Client: The target is a Tir chaperone protein (CesT) family protein from Succinivibrio.

Target sequence: MITDISEFKRLIKDTYPDMVETGNGVFSLSVESMILTIACVSDESNTIVFRAKIDSLDNIKRAGDLSKAALKGNFFWSGTDGAKLSIGPDNALYLTELRSVEEFLDAATLMSAVDEYVNTVSDWKIRSQQYA

Starting minibinder: SVDLENFDWEDKDALRELRDWLQELIDEGIADLNEAIESGKVAEIMLELKRDDIYFLTKMKSYVKAMIAQ

Co-folded model of the target and the binder:
Amino acid sequence: MITDISEFKRLIKDTYPDMVETGNGVFSLSVESMILTIACVSDESNTIVFRAKIDSLDNIKRAGDLSKAALKGNFFWSGTDGAKLSIGPDNALYLTELRSVEEFLDAATLMSAVDEYVNTVSDWKIRSQQYA
Amino acid sequence: SVDLENFDWEDKDALRELRDWLQELIDEGIADLNEAIESGKVAEIMLELKRDDIYFLTKMKSYVKAMIAQ
């Protein structure tokens, strides 16, 4: 059972040996043609963040309509999970998700969580193309 | 709180309610960000995410204000 960030960092490295640690508890994975960031909130917190870019709004003709859909999506999640859509200063749409390291028993549990997150990002990538 | 499931983007009264609700969320986000900064215990990546949330809400508020003005 994973009980702290140090154990989680070992689990990540064992599960995804090709990942890149960019420093400060931040990991970059290439999964299904996207770059997934997994970040530790701090060495003293058991909270981690999944983060991935959906698309730049600079590439989206109907960016206002996509932004409305993103706001609506946040409402669907506010009562059910920790996923959130946001737009950064780089004018790109991101999906972020907060998790506790205690959720992860082993590599299979971590891989399942990553797959679910990647599927959600992929769904939003497809949806965003409807506004291009 | 505003119901976005069946939101009427052409109803000016609904848009004004949404504008005000977005402002409440922005104010809450700023307070949360300030608390995280003052604690000195929150990682920079989390501060970045909190700033992105505020930026998104602010951008949405600007869109809503433009729709009201039309």

Consultant: All structures and binding effects here are computed predictions, not experimental findings.

Client: In the first round, does the binder with L22Y and Y63F hold onto the target as well as before?

Consultant: No, it is predicted to hold on far less well. Binder L22, in helix 1, has no steady target contact, while Y63, in helix 2, rests against target G64 and S67. The variant has no reliable pose, so neither substitution can be singled out.

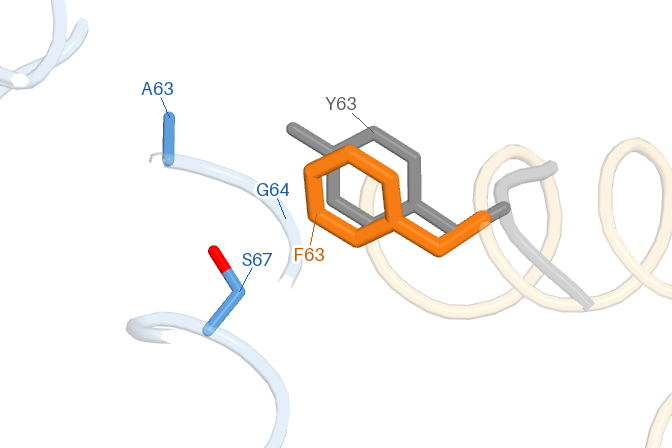
Y63F beside target A63, G64 and S67, with the old side chain gray, the new one orange and target residues blue. Each close-up shows one of several predicted models, with close polar atoms joined by dashes; the text follows the consensus of the predictions, so the two can differ.

Client: Does binding survive F56K intact?

Consultant: No, predicted binding weakens sharply. In helix 2, binder F56 lies against target A70, L71, S86 and I87. Lysine gives no convincing pose, probably because this largely nonpolar patch accommodates a charge poorly.

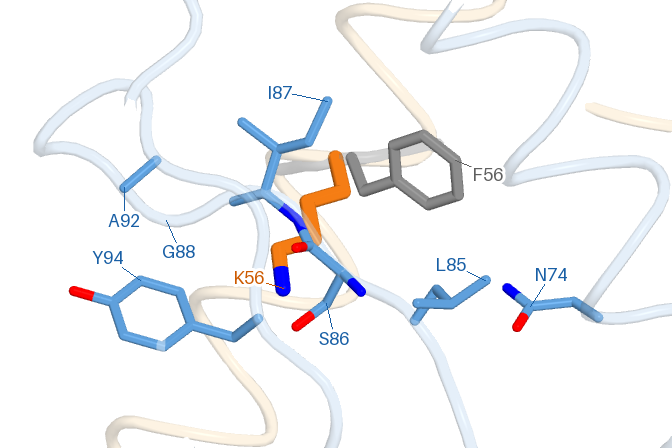
F56K laid onto the earlier pose, near target N74, L85, S86 and I87.

Client: What is your verdict on Y55V with M60L: help, hindrance or neither?

Consultant: A predicted hindrance. In helix 2, valine keeps the tyrosine's contact with target I87 but loses G88 and P89. Leucine, like methionine, meets target S67, K68 and L71. Either substitution could be responsible.

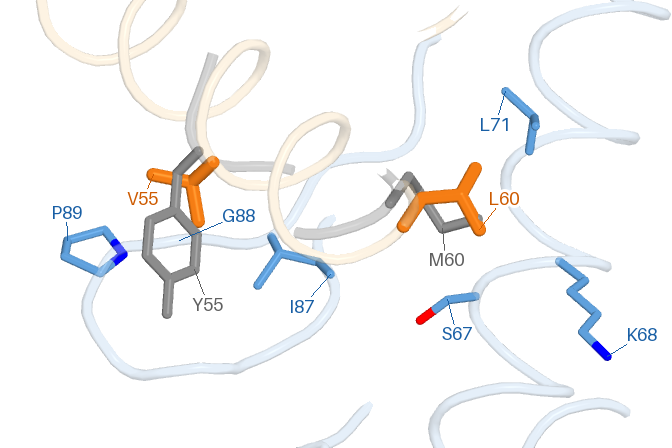
Y55V and M60L with target S67, K68, L71, I87, G88 and P89.

Client: Can I45F with L49F be regarded as beneficial?

Consultant: No, the pair is predicted to be inconsequential. Both helix 2 rings reach further: binder F45 adds target V26, T37 and V41 to A39, and binder F49 adds target R51 to V49 and T96. However, binder E48 loses its salt bridge to target R51, perhaps offsetting the extra packing.

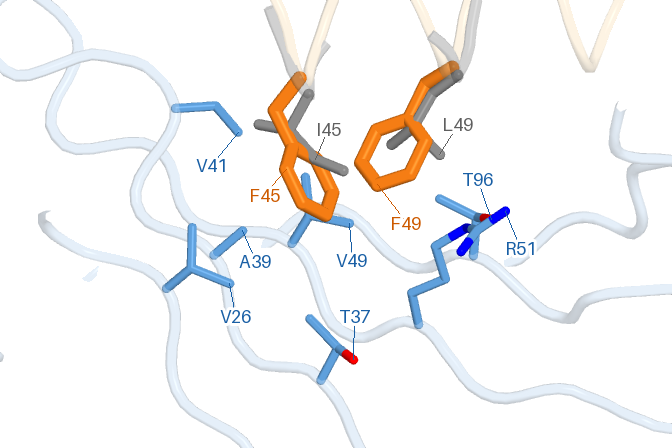
I45F and L49F with target V26, T37, A39, V41, V49, R51 and T96.

Client: Does the variant with E48I and F56I hold on as well as before?

Consultant: No, its modelled hold is weaker. Binder position 48 gives up the salt bridge to target R51. Isoleucine at 56 touches target L85, S86 and I87 but no longer reaches A70 and L71. Both losses may contribute.

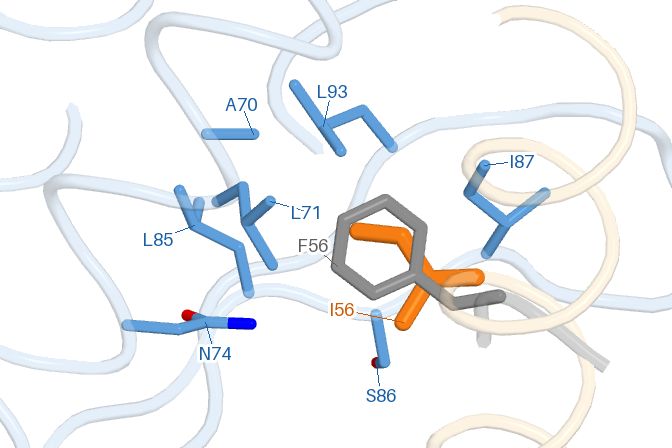
F56I among target A70, L71, L85, S86 and I87.

Client: Does binding survive L4H with Y55N?

Consultant: Yes, and it is predicted to improve greatly, making this the running best. Binder position 4, in the N-terminal loop, trades target L71 and F75 for F76. Binder N55 gives up target G88 and P89 but hydrogen-bonds to the backbone of I87, as does the backbone of binder D52. Satisfying that strand's polar backbone plausibly helps, though this round cannot separate the substitutions.

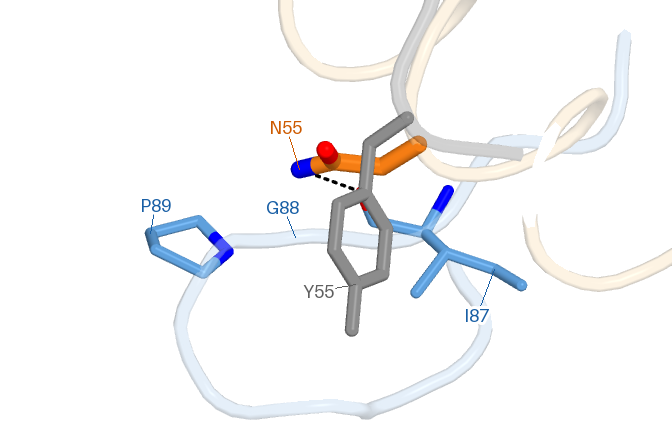
Y55N beside target I87, G88 and P89.

Client: Is I45W a help, a hindrance or neither?

Consultant: Neither, by prediction, so it is not kept. Binder I45 touches target V41, whereas tryptophan meets target T37, A39, V49 and R51. This surface seems to have room for bulk without rewarding it.

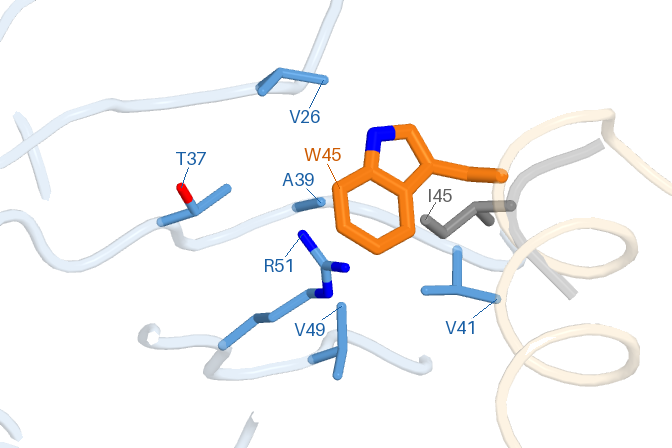
I45W with target T37, A39, V41, V49 and R51.

Client: Is L49F with D52F beneficial for engaging the target?

Consultant: No, it is modelled as strongly detrimental. Binder position 49 keeps target T96 but loses V49. Binder F52 retains the backbone bond to target I87 and spreads over G88, P89 and Y94, but sacrifices the aspartate's salt bridge to target R51. Added packing may not repay that loss.

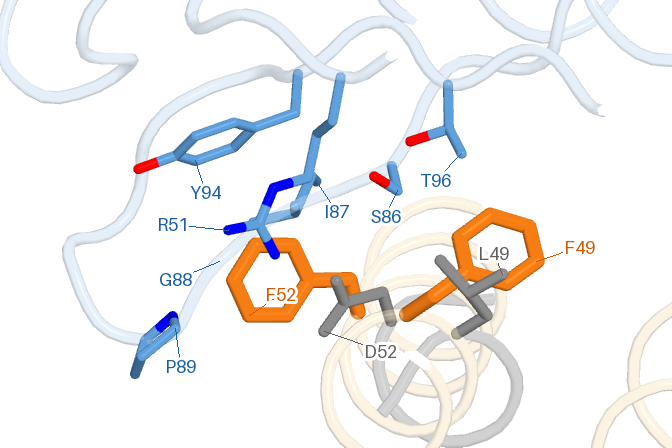
L49F and D52F with target R51, I87, G88, P89, Y94 and T96.

Client: Does the L49D variant still hold on as well?

Consultant: No, it is expected to hold on far less well. Binder L49 sits against target V49 and T96, and aspartate yields no dependable pose. Stripping water from a charged group there is probably costly.

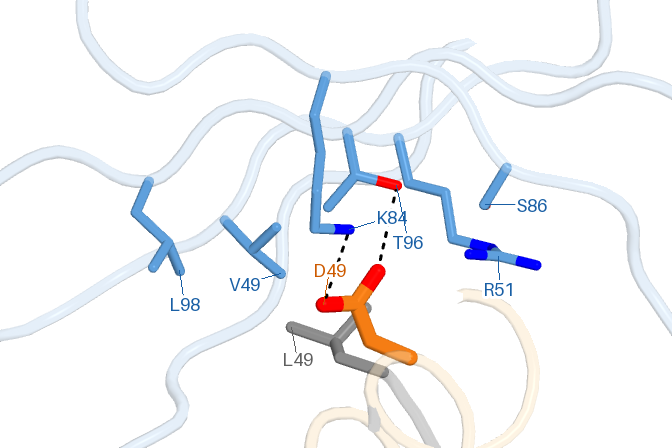
L49D near target V49, R51, K84 and T96.

Client: Does binding come through H4L intact?

Consultant: Yes, and the prediction improves, so this becomes the running best. Histidine touches only target F76, while the restored leucine covers L71, F75 and F76, a hydrophobic patch that apparently suits it. This points to Y55N as the source of the earlier gain.

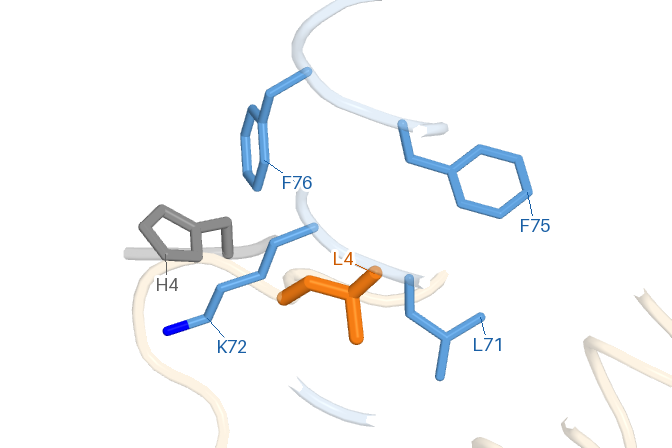
H4L with target L71, K72, F75 and F76.

Client: What is your verdict on F56I with M60F?

Consultant: A large predicted hindrance. Isoleucine keeps target L85, S86 and I87 but loses A70, N74 and L93. The new ring at binder position 60 keeps target L71 and swaps S67 for K68, seemingly no replacement for the ring removed.

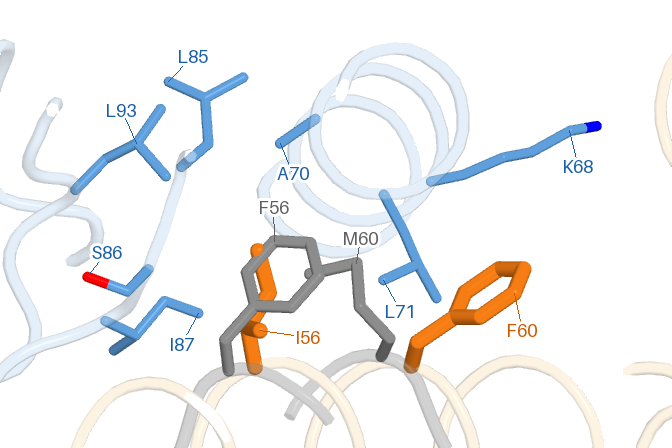
F56I and M60F with target K68, A70, L71, L85, I87 and L93.

Client: Can L49I with F56D be considered beneficial?

Consultant: No, it is computed to be highly detrimental, with no trustworthy pose. Binder L49 normally touches target V49, and F56 fills the pocket around target A70, L85 and L93. A charge in that pocket is the likelier culprit, but is not isolated here.

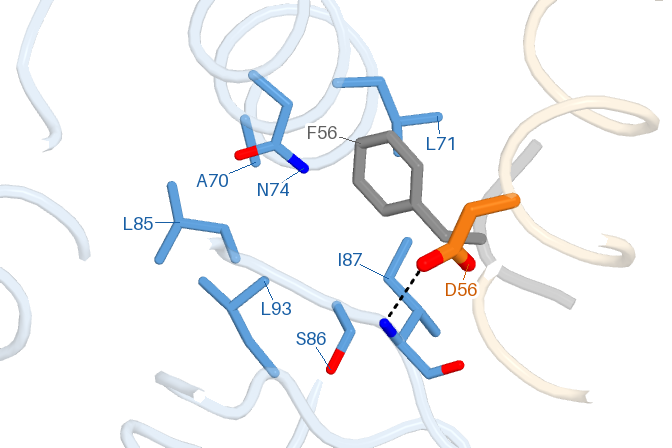
F56D among target A70, N74, L85, I87 and L93.

Client: With binder L4 restored, does an L49D variant hold on as well as the running best?

Consultant: No, its predicted hold is much weaker. Aspartate forms a salt bridge with target K84 and a hydrogen bond with T96, but the leucine's contact with target V49 disappears, as does the bridge from binder E48 to target R51. The new polar contacts apparently cannot compensate.

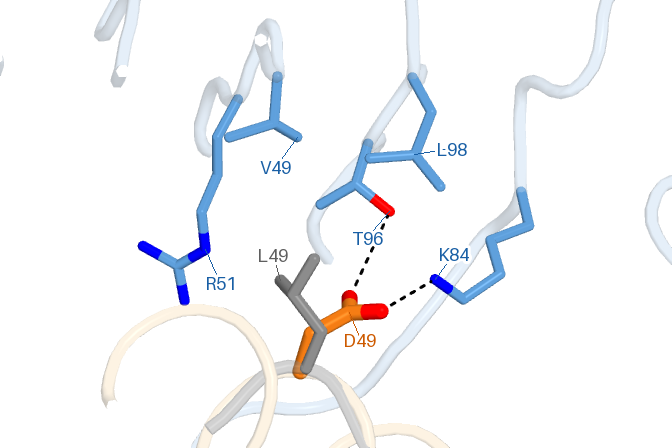
L49D with target V49, R51, K84, T96 and L98.

Client: Does binding survive M46I with E48Q?

Consultant: Yes, it is predicted to stay intact, though the pair is not kept. Binder position 46, in helix 2, touches target V41 either way. Binder Q48 loses the salt bridge to target R51 and only grazes P89, suggesting that this bridge is dispensable.

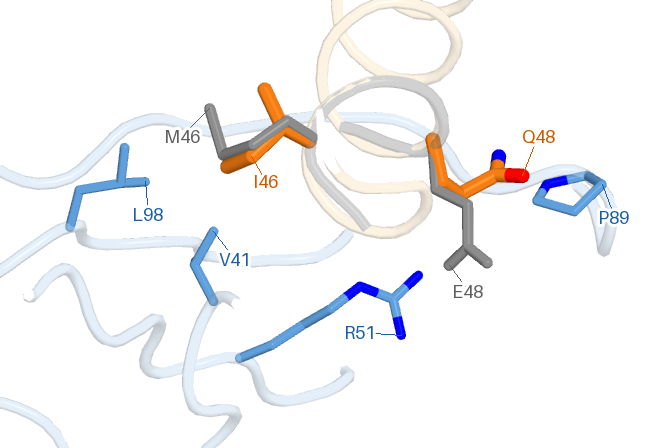
M46I and E48Q with target V41, R51, P89 and L98.

Client: Does A66E help, hinder or do neither?

Consultant: Neither, really, in the prediction, and the running best stands. Binder position 66, late in helix 2, makes no lasting target contact as alanine or glutamate, which probably explains the tolerance.

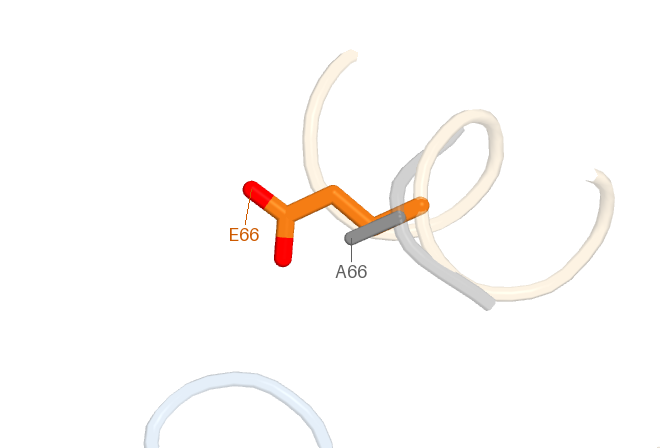
A66E, with no target residue close enough to draw.

Client: Can L4F with L49M be regarded as beneficial?

Consultant: No, it is predicted to be detrimental. Binder F4 keeps target L71 and F75 and exchanges F76 for K72, while binder M49 keeps target V49 and adds T96. These contacts do not readily explain the decline.

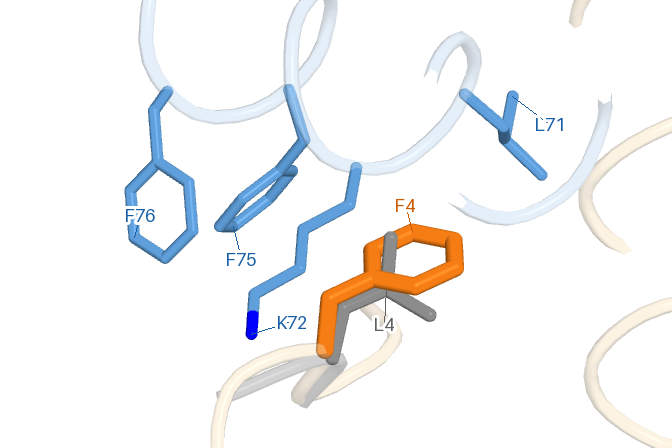
L4F beside target L71, K72, F75 and F76.

Client: Does the variant with A43L and F56I hold on as well as before?

Consultant: No, it holds on less well in the model. Binder loop position 43 touches target V41 with either side chain. Isoleucine at 56 again loses target A70, N74 and L93, so an underfilled pocket is a plausible cause, though A43L may contribute.

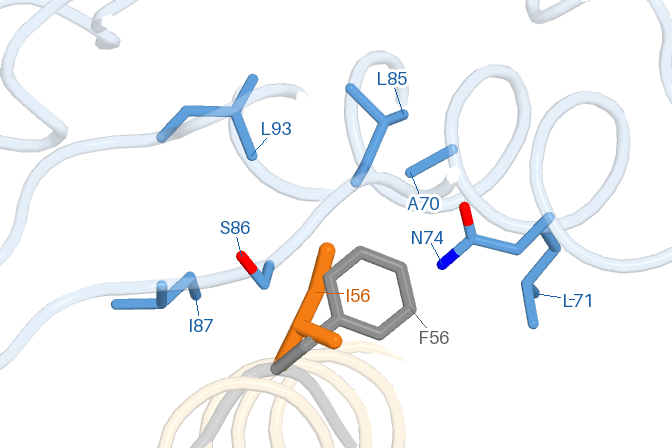
F56I with target A70, N74, L85, S86, I87 and L93.

Client: Does binding survive L4K intact?

Consultant: No, predicted binding weakens greatly. Lysine retains target F76 but loses L71 and F75. Binder F7 and W9 gain contacts on that patch, yet a charged side chain seems a poor replacement for leucine.

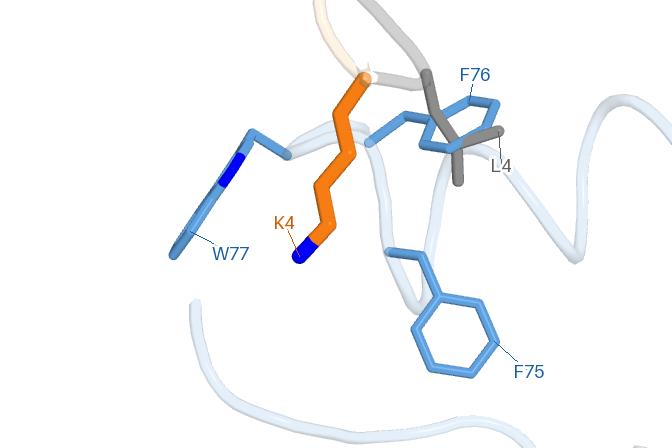
L4K, with the old binder laid onto the new pose, near target F75, F76 and W77.

Client: Which design is best overall?

Consultant: The starting binder with only Y55N, which is predicted to bind far better than the start and has a confidently modelled interface.

Final sequence: SVDLENFDWEDKDALRELRDWLQELIDEGIADLNEAIESGKVAEIMLELKRDDINFLTKMKSYVKAMIAQ

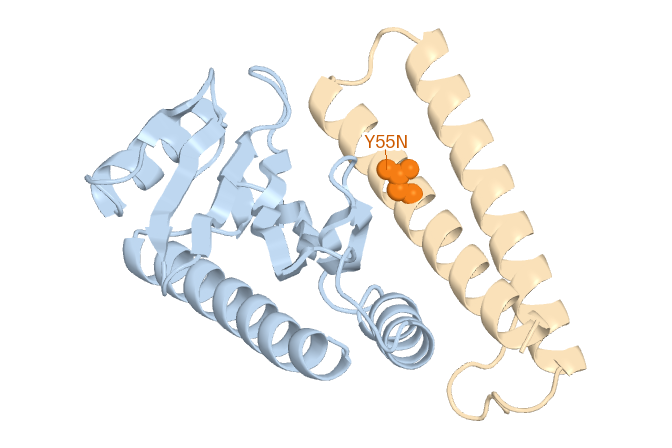
The final complex, with the target pale blue, the binder pale orange and the Y55N side chain as orange spheres.

Client: So what does this target want from a binder?

Consultant: The predictions favor a helix that combines hydrophobic packing with hydrogen bonds to the backbone of target I87, supplied by the binder's N55 side chain and D52 backbone. They favor phenylalanine at binder position 56, reaching from target A70 and N74 across to L85, I87 and L93. They also favor leucine at 49 against target V49, and leucine at loop position 4 against target L71, F75 and F76. Around these, binder D53 pairs with target K84, and binder M60 lies against target S67 and L71.

They argue against charges at binder positions 4, 49 and 56. Every variant with isoleucine at 56 or phenylalanine at 52 also fares worse, though always alongside another substitution. Binder positions 45, 46, 48 and 66 tolerate some change without predicted gain, and a larger side chain that touches more of the target does not necessarily make a better design.